The starting design is a nanobody set against a bacterial cupin type-2 domain-containing protein, which it meets with all three CDR loops. Every structure and binding effect described here is a computational prediction, with nothing measured.

Target sequence: MPNILRATDRPTDAPRTIKFEGGHYGADVSFFAVVSDPGKRVGLHVHPYTEIWMVQEGMVRFRAGEEIVEAEPGDIMIVEPETAHGFENIGDGVLKMMCIHDAPGITQTFLDPDDA

Starting nanobody: QVQLQESGGGLVQAGGSLRLSCAASERTSSFYTMGWFRQGPGKEREFAAAIYWDDDSTYYADSVKGRFTISRDNDKNTVYLQMNSLKPDDTAVYYCAADRDYGGGTVDKADQYDYWGQGTQVTVSS

Structure prediction before any mutation:
Amino acid sequence: MPNILRATDRPTDAPRTIKFEGGHYGADVSFFAVVSDPGKRVGLHVHPYTEIWMVQEGMVRFRAGEEIVEAEPGDIMIVEPETAHGFENIGDGVLKMMCIHDAPGITQTFLDPDDA
Amino acid sequence: QVQLQESGGGLVQAGGSLRLSCAASERTSSFYTMGWFRQGPGKEREFAAAIYWDDDSTYYADSVKGRFTISRDNDKNTVYLQMNSLKPDDTAVYYCAADRDYGGGTVDKADQYDYWGQGTQVTVSS
């Protein structure tokens, strides 16, 4: 019997961003399916694995290392292990983005932005 | 319309305890992050504590770590701040705040919270 996580089984009052850790199901990848309003940010952090971002809706300002990149629907961004990265929704509407973690569980180490 | 209402503030002697409550008009699980901020006399509003919906992970400002405990009760739509070993420097208006978005590494940033309570005064006498 396949494992099926039905959208209709999620509580109607759950947060909009979905966190999925594939290790619970024998998978080697995890993800956030991000839903984020204008001006919302995720601070700089690192992972011990590759992360892949794909913008599905909206506009994002992405920081990776010293680079700042604005991305649009369809753009794919690849972050190498131990590279500091974060993002901000810079659009006028909702940002929807898949953030795929190349690991069965999600590990994030946030950096102190006050040192910037 | 999301409404947050704090209660439980008051006057307490140094070394004492208070428990603050924040009643939400929606279930607390509909917010990814809920937190407490405070503003002391002549000071800027500063972060105190936050709790994530996902796994109930908690964050604390260094100034309150070990003395304050944030918790929630989804059945009552309420978030709590248990404050122990209170000091005069803890005197402030305490605000409850809520954010629907995951903002890792930003729970201590007031501009990332969309919903705020009116505040409750805590006064710690020496």

Residues are numbered sequentially along each chain, without an antibody numbering scheme. In CDR1, R27, S29 and S30 gather around target D13, and Y32 rests on target P15. In CDR2, W53 also lies against that proline, while D54 pairs with target K19. CDR3 runs along target residues G39 to G43, hydrogen bonding to their backbone and offering acidic side chains to target R16, K40 and R41.

All mutations are in the binder. Each trial modifies the current lead, meaning the best design so far, and is compared with it.

Trial 1. What does W53F/G104N do to the starting design?

Result: The pair is predicted to destabilize the complex and is dropped. In CDR2, the smaller phenylalanine loses tryptophan's contact with target P15, and nearby R27 and S30 loosen their hold on target D13. In CDR3, N104 keeps the backbone hydrogen bond to target G43 and reaches target F110. The weakened CDR1 and CDR2 contacts may be responsible, though neither mutation is isolated.

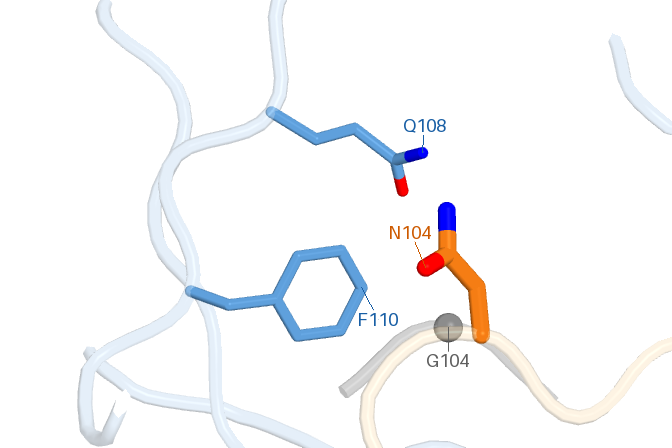
G104N near target Q108 and F110, with the old side chain gray, the new one orange and target residues blue. These views use one predicted model apiece and draw its polar contacts as dashes; some don't hold up in repeat predictions, and the text doesn't count them.

Trial 2. How does S30D/Y102F/G104S fare?

Result: This is a poorer predicted binder, so the start remains the current lead. D30 puts an acid beside target D13 and loses the backbone hydrogen bond to it. Without its hydroxyl, F102 cannot hydrogen bond to target Q108, though it gains hydrophobic neighbours in target F32, V34 and F87. S104 adds contact with target F110. The extra nonpolar contact apparently does not repay the lost polar bonds, which include binder D101's salt bridge to target K40.

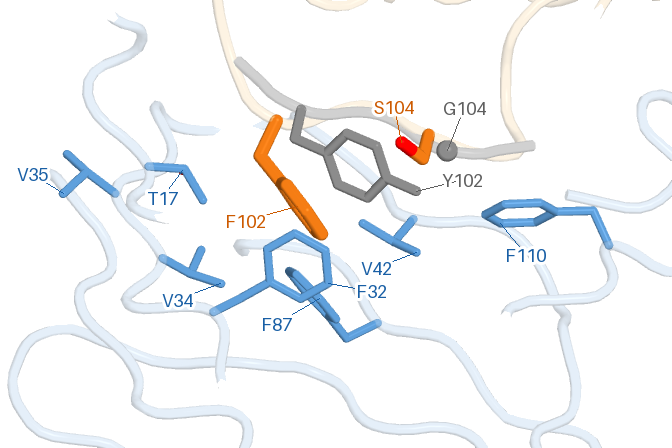
Y102F and G104S with target T17, F32, V34, V42, F87 and F110.

Trial 3. What follows from R27N/D101V, which removes a charge from both CDR1 and CDR3?

Result: A predicted loss, and the pair is set aside. Neutral N27 only grazes target D13, where arginine forms a salt bridge. V101 still fits against target S36 and K40, but gives up aspartate's salt bridges to target R16 and K40 and its hydrogen bond to the target D37 backbone. Charge pairing probably matters at one or both sites.

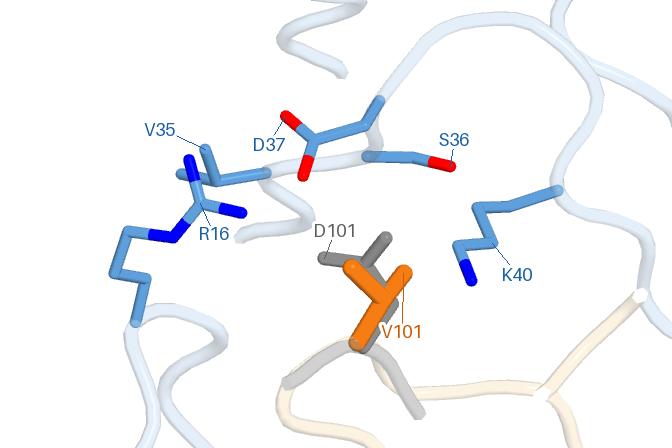
D101V among target R16, S36, D37 and K40.

Trial 4. What happens with F31L/D101Y/G105R?

Result: The combination is predicted to be very harmful and is discarded. The nanobody can no longer be placed reliably, so its new contacts are unknown. In the current lead, F31 and G105 only brush the target, whereas D101 is well connected. Losing that acid while adding bulk to CDR3 is a plausible cause, but the blame cannot be divided.

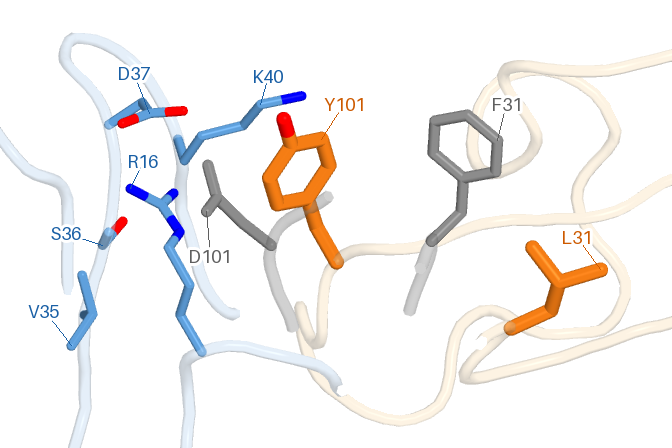
D101Y and F31L, with target R16, S36, D37 and K40.

Trial 5. What is the effect of D111L alone, in CDR3?

Result: It is predicted to destabilize the complex severely, and D111 stays. Again no dependable binding arrangement emerges. The aspartate forms a salt bridge with target R41, which leucine, though similar in shape, cannot do. Since nothing else is mutated, this points to the carboxylate as an important anchor.

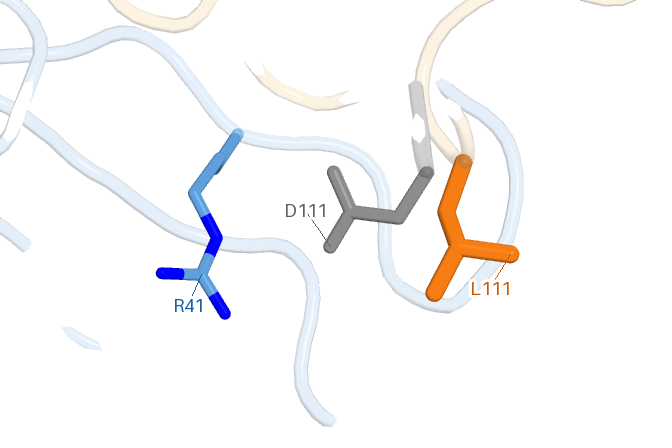
D111L beside target R41.

Trial 6. How does the design respond to Y52L in CDR2?

Result: The mutation is predicted to be helpful, and this design becomes the current lead. Neither tyrosine nor leucine makes lasting contact with the target, and binder D101 actually loses its salt bridge to target K40. The contacts do not explain the gain; an effect on the loop's shape is one possibility.

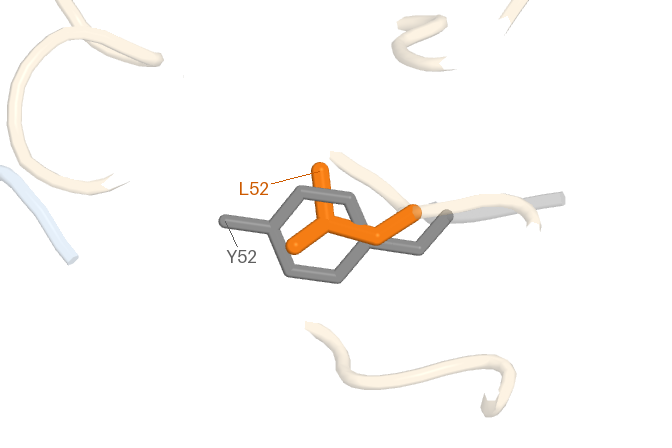
Y52L, with no target residue close enough to be drawn.

Trial 7. What does Q112L do in CDR3?

Result: It gives a poorer predicted binder and is not kept. Glutamine hydrogen bonds to the backbone of target G39 and R41. Leucine still lies against R41, and its own backbone bonds to target K40, but its side chain has no polar group to offer. Neighbouring binder D111 also loses its salt bridge to R41. The glutamine amide seems to hold this stretch in position.

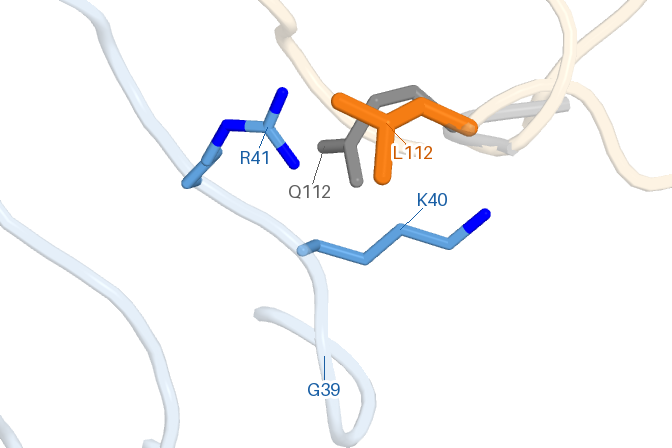
Q112L next to target G39, K40 and R41.

Trial 8. What comes of G103I/K109Q, both in CDR3?

Result: A predicted gain, and both mutations join the current lead. Beforehand, G103 and K109 each make only glancing contact with target R41. Now I103 rests against target K40, whose long side chain offers nonpolar surface, and Q109 hydrogen bonds to R41 without bringing a like charge near it. Binder Q112 adds a backbone hydrogen bond to K40. Either mutation could account for the improvement.

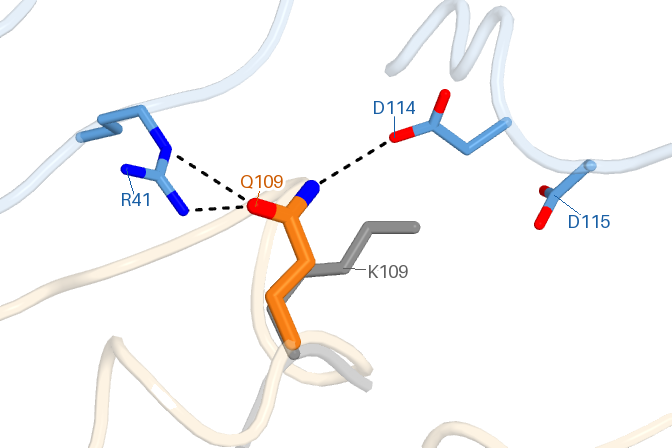
K109Q with target R41, D114 and D115.

Trial 9. How does Y102L/D114S turn out?

Result: The predicted loss is large, and the current lead is unchanged. L102 gives up tyrosine's contact with target V42 and its hydrogen bond to target Q108. Binder S114 escapes a like charge at target D37, but reduces a salt bridge with target K40 to a hydrogen bond. Binder D101 and I103 also come away from K40, suggesting that the loop's wider fit suffers.

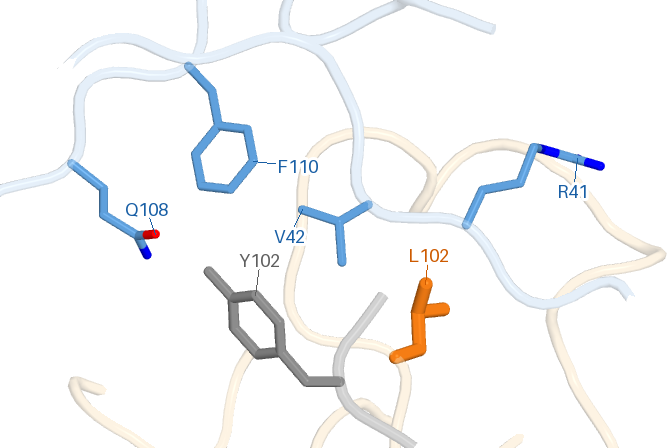
Y102L with target R41, V42, Q108 and F110.

Trial 10. What does D55W/G104N change?

Result: The pair is predicted to be harmless but no help, and is not adopted. D55 in CDR2 only skims target K19, and tryptophan finds no stable partner. N104 again keeps its backbone bond to target G43 and touches target F110. Its apparent tolerance here makes W53F the likelier culprit in trial 1, although the backgrounds differ.

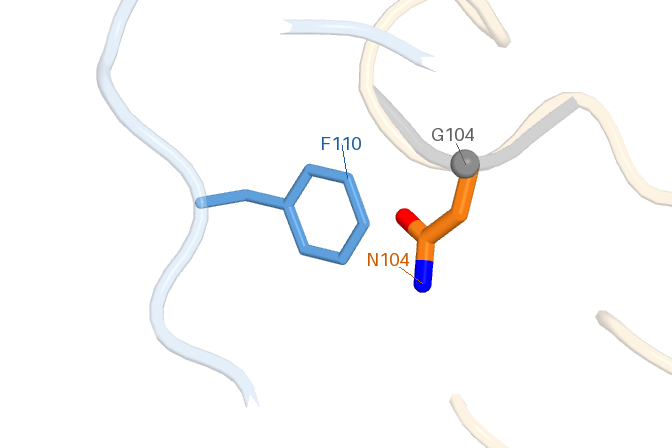
G104N beside target F110.

Trial 11. What is the outcome of L52F/T106S/Q112L?

Result: Together they are predicted to destabilize the complex, and none is retained. F52 stays clear of the target. In CDR3, S106 hydrogen bonds to the backbone of target G43 in place of R41. L112 again forfeits glutamine's bonds to the target G39 and R41 backbone, and binder I103 leaves target K40. Q112L is the main suspect, given its predicted harm alone.

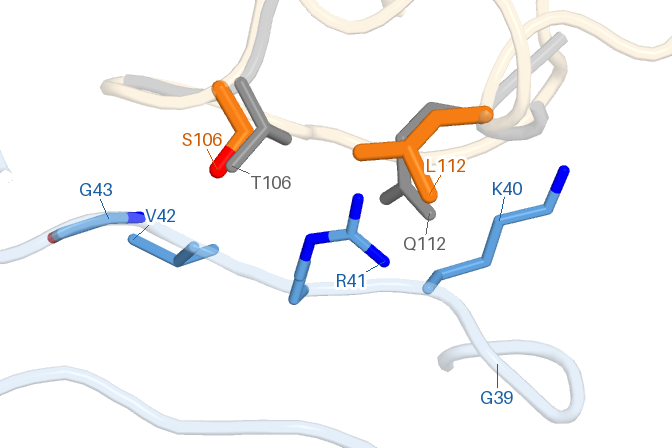
Q112L and T106S along target residues G39 to G43.

Trial 12. How does W53P/Y102I/D108S affect the complex?

Result: The design is a poorer predicted binder and is passed over. P53 loses tryptophan's contacts with target A14 and P15, and I102 loses tyrosine's with target V42 and Q108. Binder S108 replaces a charge that sits near acidic target D112 and D115, and hydrogen bonds to D115. That looks favorable locally, but the nanobody shifts position and Y32 leaves target P15 and T17, perhaps because both aromatic supports are gone.

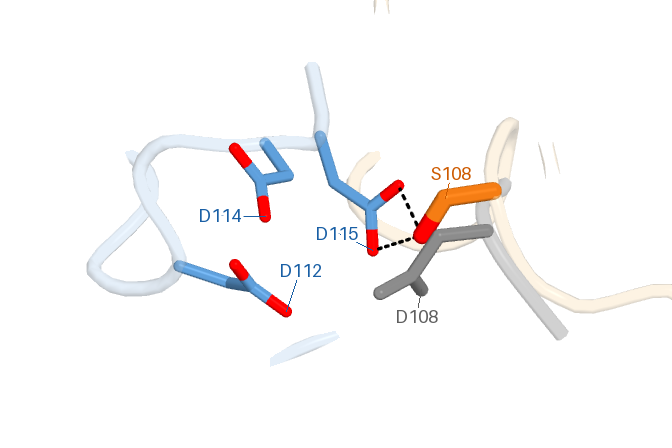
D108S near target D112, D114 and D115.

Trial 13. What does Y59F do by itself in CDR2?

Result: Predicted binding is essentially unchanged, so the current lead stands. Tyrosine has only a marginal contact with target F110, and phenylalanine makes no consistent one. Binder D55 gains a salt bridge to target K19, without evident benefit. The hydroxyl appears dispensable.

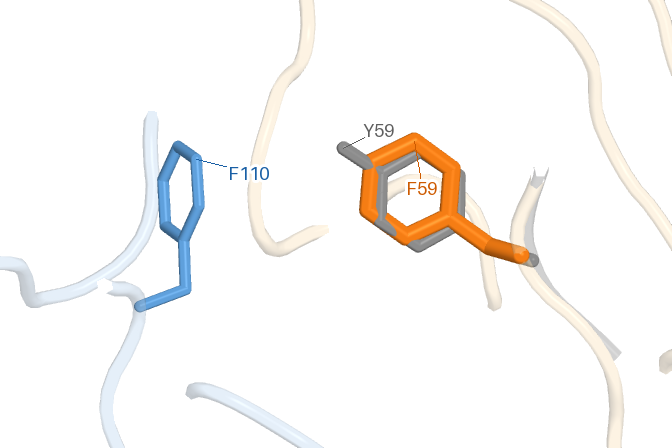
Y59F near target F110.

Trial 14. What happens when Y59F is part of T28I/Y59F/T106S?

Result: This set is predicted to stabilize the complex, and all three mutations are carried forward. S106 keeps threonine's hydrogen bond to the target R41 backbone and adds one to target G43. F59 now settles against target F110, and binder D55 pairs with target K19. Position 28 in CDR1 has no lasting target contact before or after. The extra backbone bond may help, but Y59F alone is neutral and T106S also appears in trial 11's predicted loss, so the credit stays with the combination.

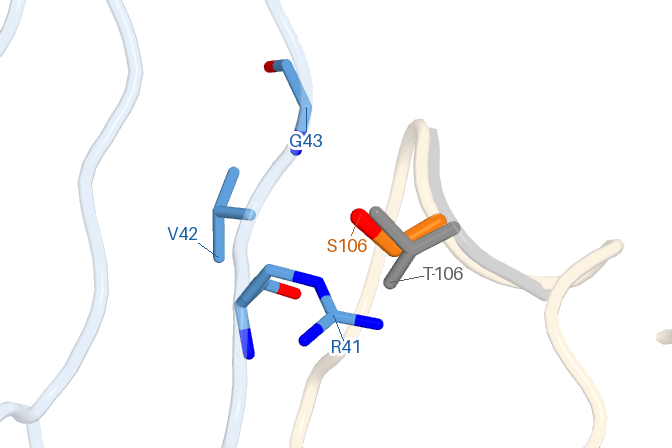
T106S alongside target R41, V42 and G43.

Trial 15. How does I103L/G104D/G105F, a run of neighbours in CDR3, perform?

Result: It is a much poorer predicted binder and is rejected. L103 still touches target K40. D104 keeps the backbone bond to target G43 and adds a hydrogen bond to target Q108, while F105 spreads over target G43, H45, Q108 and F110. These richer contacts do not explain the loss. Replacing both glycines may strain the loop, or the new acid may be costly to bury.

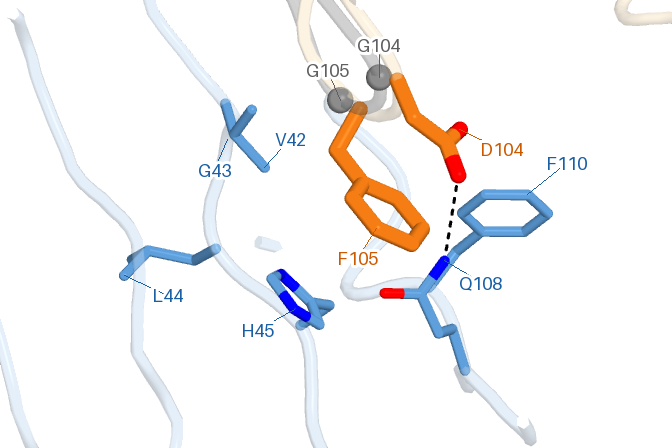
G105F and G104D with target G43, H45, Q108 and F110.

Trial 16. What is the effect of S29D in CDR1?

Result: There is no clear predicted gain or loss, and serine stays. Aspartate gives up the hydrogen bond to target D13, as might be expected between two acids, and binder R27 and S30 also lose contacts there. The unchanged outcome suggests that this edge of the interface tolerates some loosening.

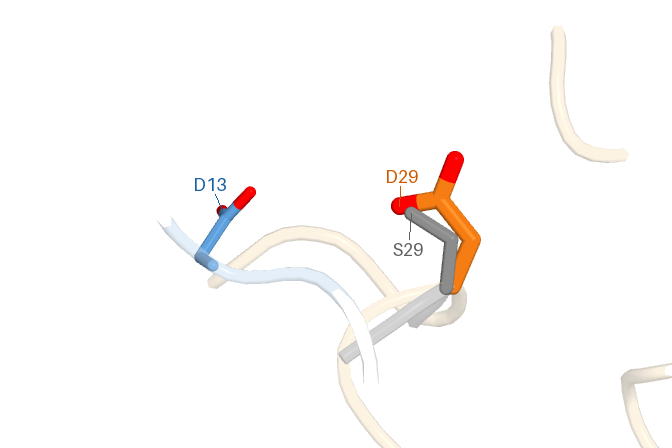
S29D near target D13.

Trial 17. What does M34F/S57K bring?

Result: The pair is predicted to be neutral and is not taken up. Position 34 in CDR1 stays out of steady contact with the target. In CDR2, the longer K57 just reaches target Q108 and F110, neither of which offers an opposite charge. Binder S29 gains a hydrogen bond to the target D13 backbone, to no evident advantage.

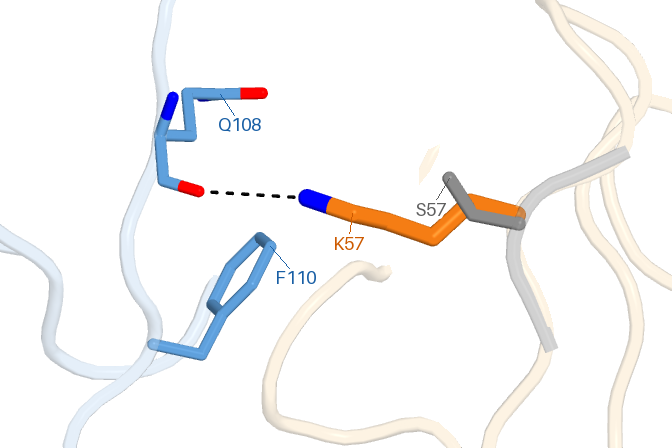
S57K near target Q108 and F110.

The best design overall comes from trial 14 and carries T28I/Y52L/Y59F/G103I/T106S/K109Q. It is a far better predicted binder than the start, and its interface is modelled with confidence.

Final nanobody: QVQLQESGGGLVQAGGSLRLSCAASERISSFYTMGWFRQGPGKEREFAAAILWDDDSTFYADSVKGRFTISRDNDKNTVYLQMNSLKPDDTAVYYCAADRDYIGGSVDQADQYDYWGQGTQVTVSS

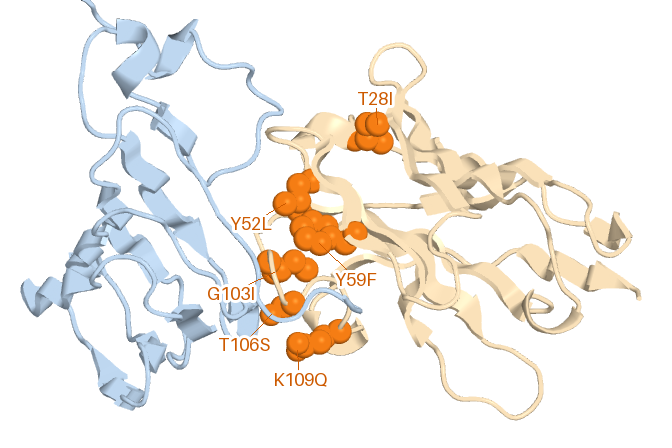
The whole final complex, with the target pale blue, the binder pale orange and side chains that differ from the start as orange spheres.

What does this target want from a binder? Above all, the predictions favor a CDR3 that matches the charges and exposed backbone of target G39 to G43. The firmest evidence, from single mutations, supports an acid at binder position 111 for target R41 and a hydrogen-bonding glutamine at 112. Combined mutations suggest keeping binder D101 for target R16 and binder D114 for target K40, with D99 also pairing with that lysine. Nonpolar I103, neutral polar Q109 and small hydroxyl-bearing S106 suit the same stretch, though each arrives with other changes.

Around this core, the predictions favor tyrosine at binder 102, reaching target V42 and Q108, and tryptophan at 53, over target A14 and P15. Every design replacing either loses ground, always alongside other mutations. Leucine is preferred to tyrosine at 52, despite making no steady target contact.

The predictions argue against replacing the CDR3 acids at 101 and 111, or Q112, with hydrophobic residues, and against loading glycines 104 and 105 with charge and bulk together. Added contact alone is a poor guide here: preserving the salt bridges and backbone hydrogen bonds around target K40 and R41 appears to matter more.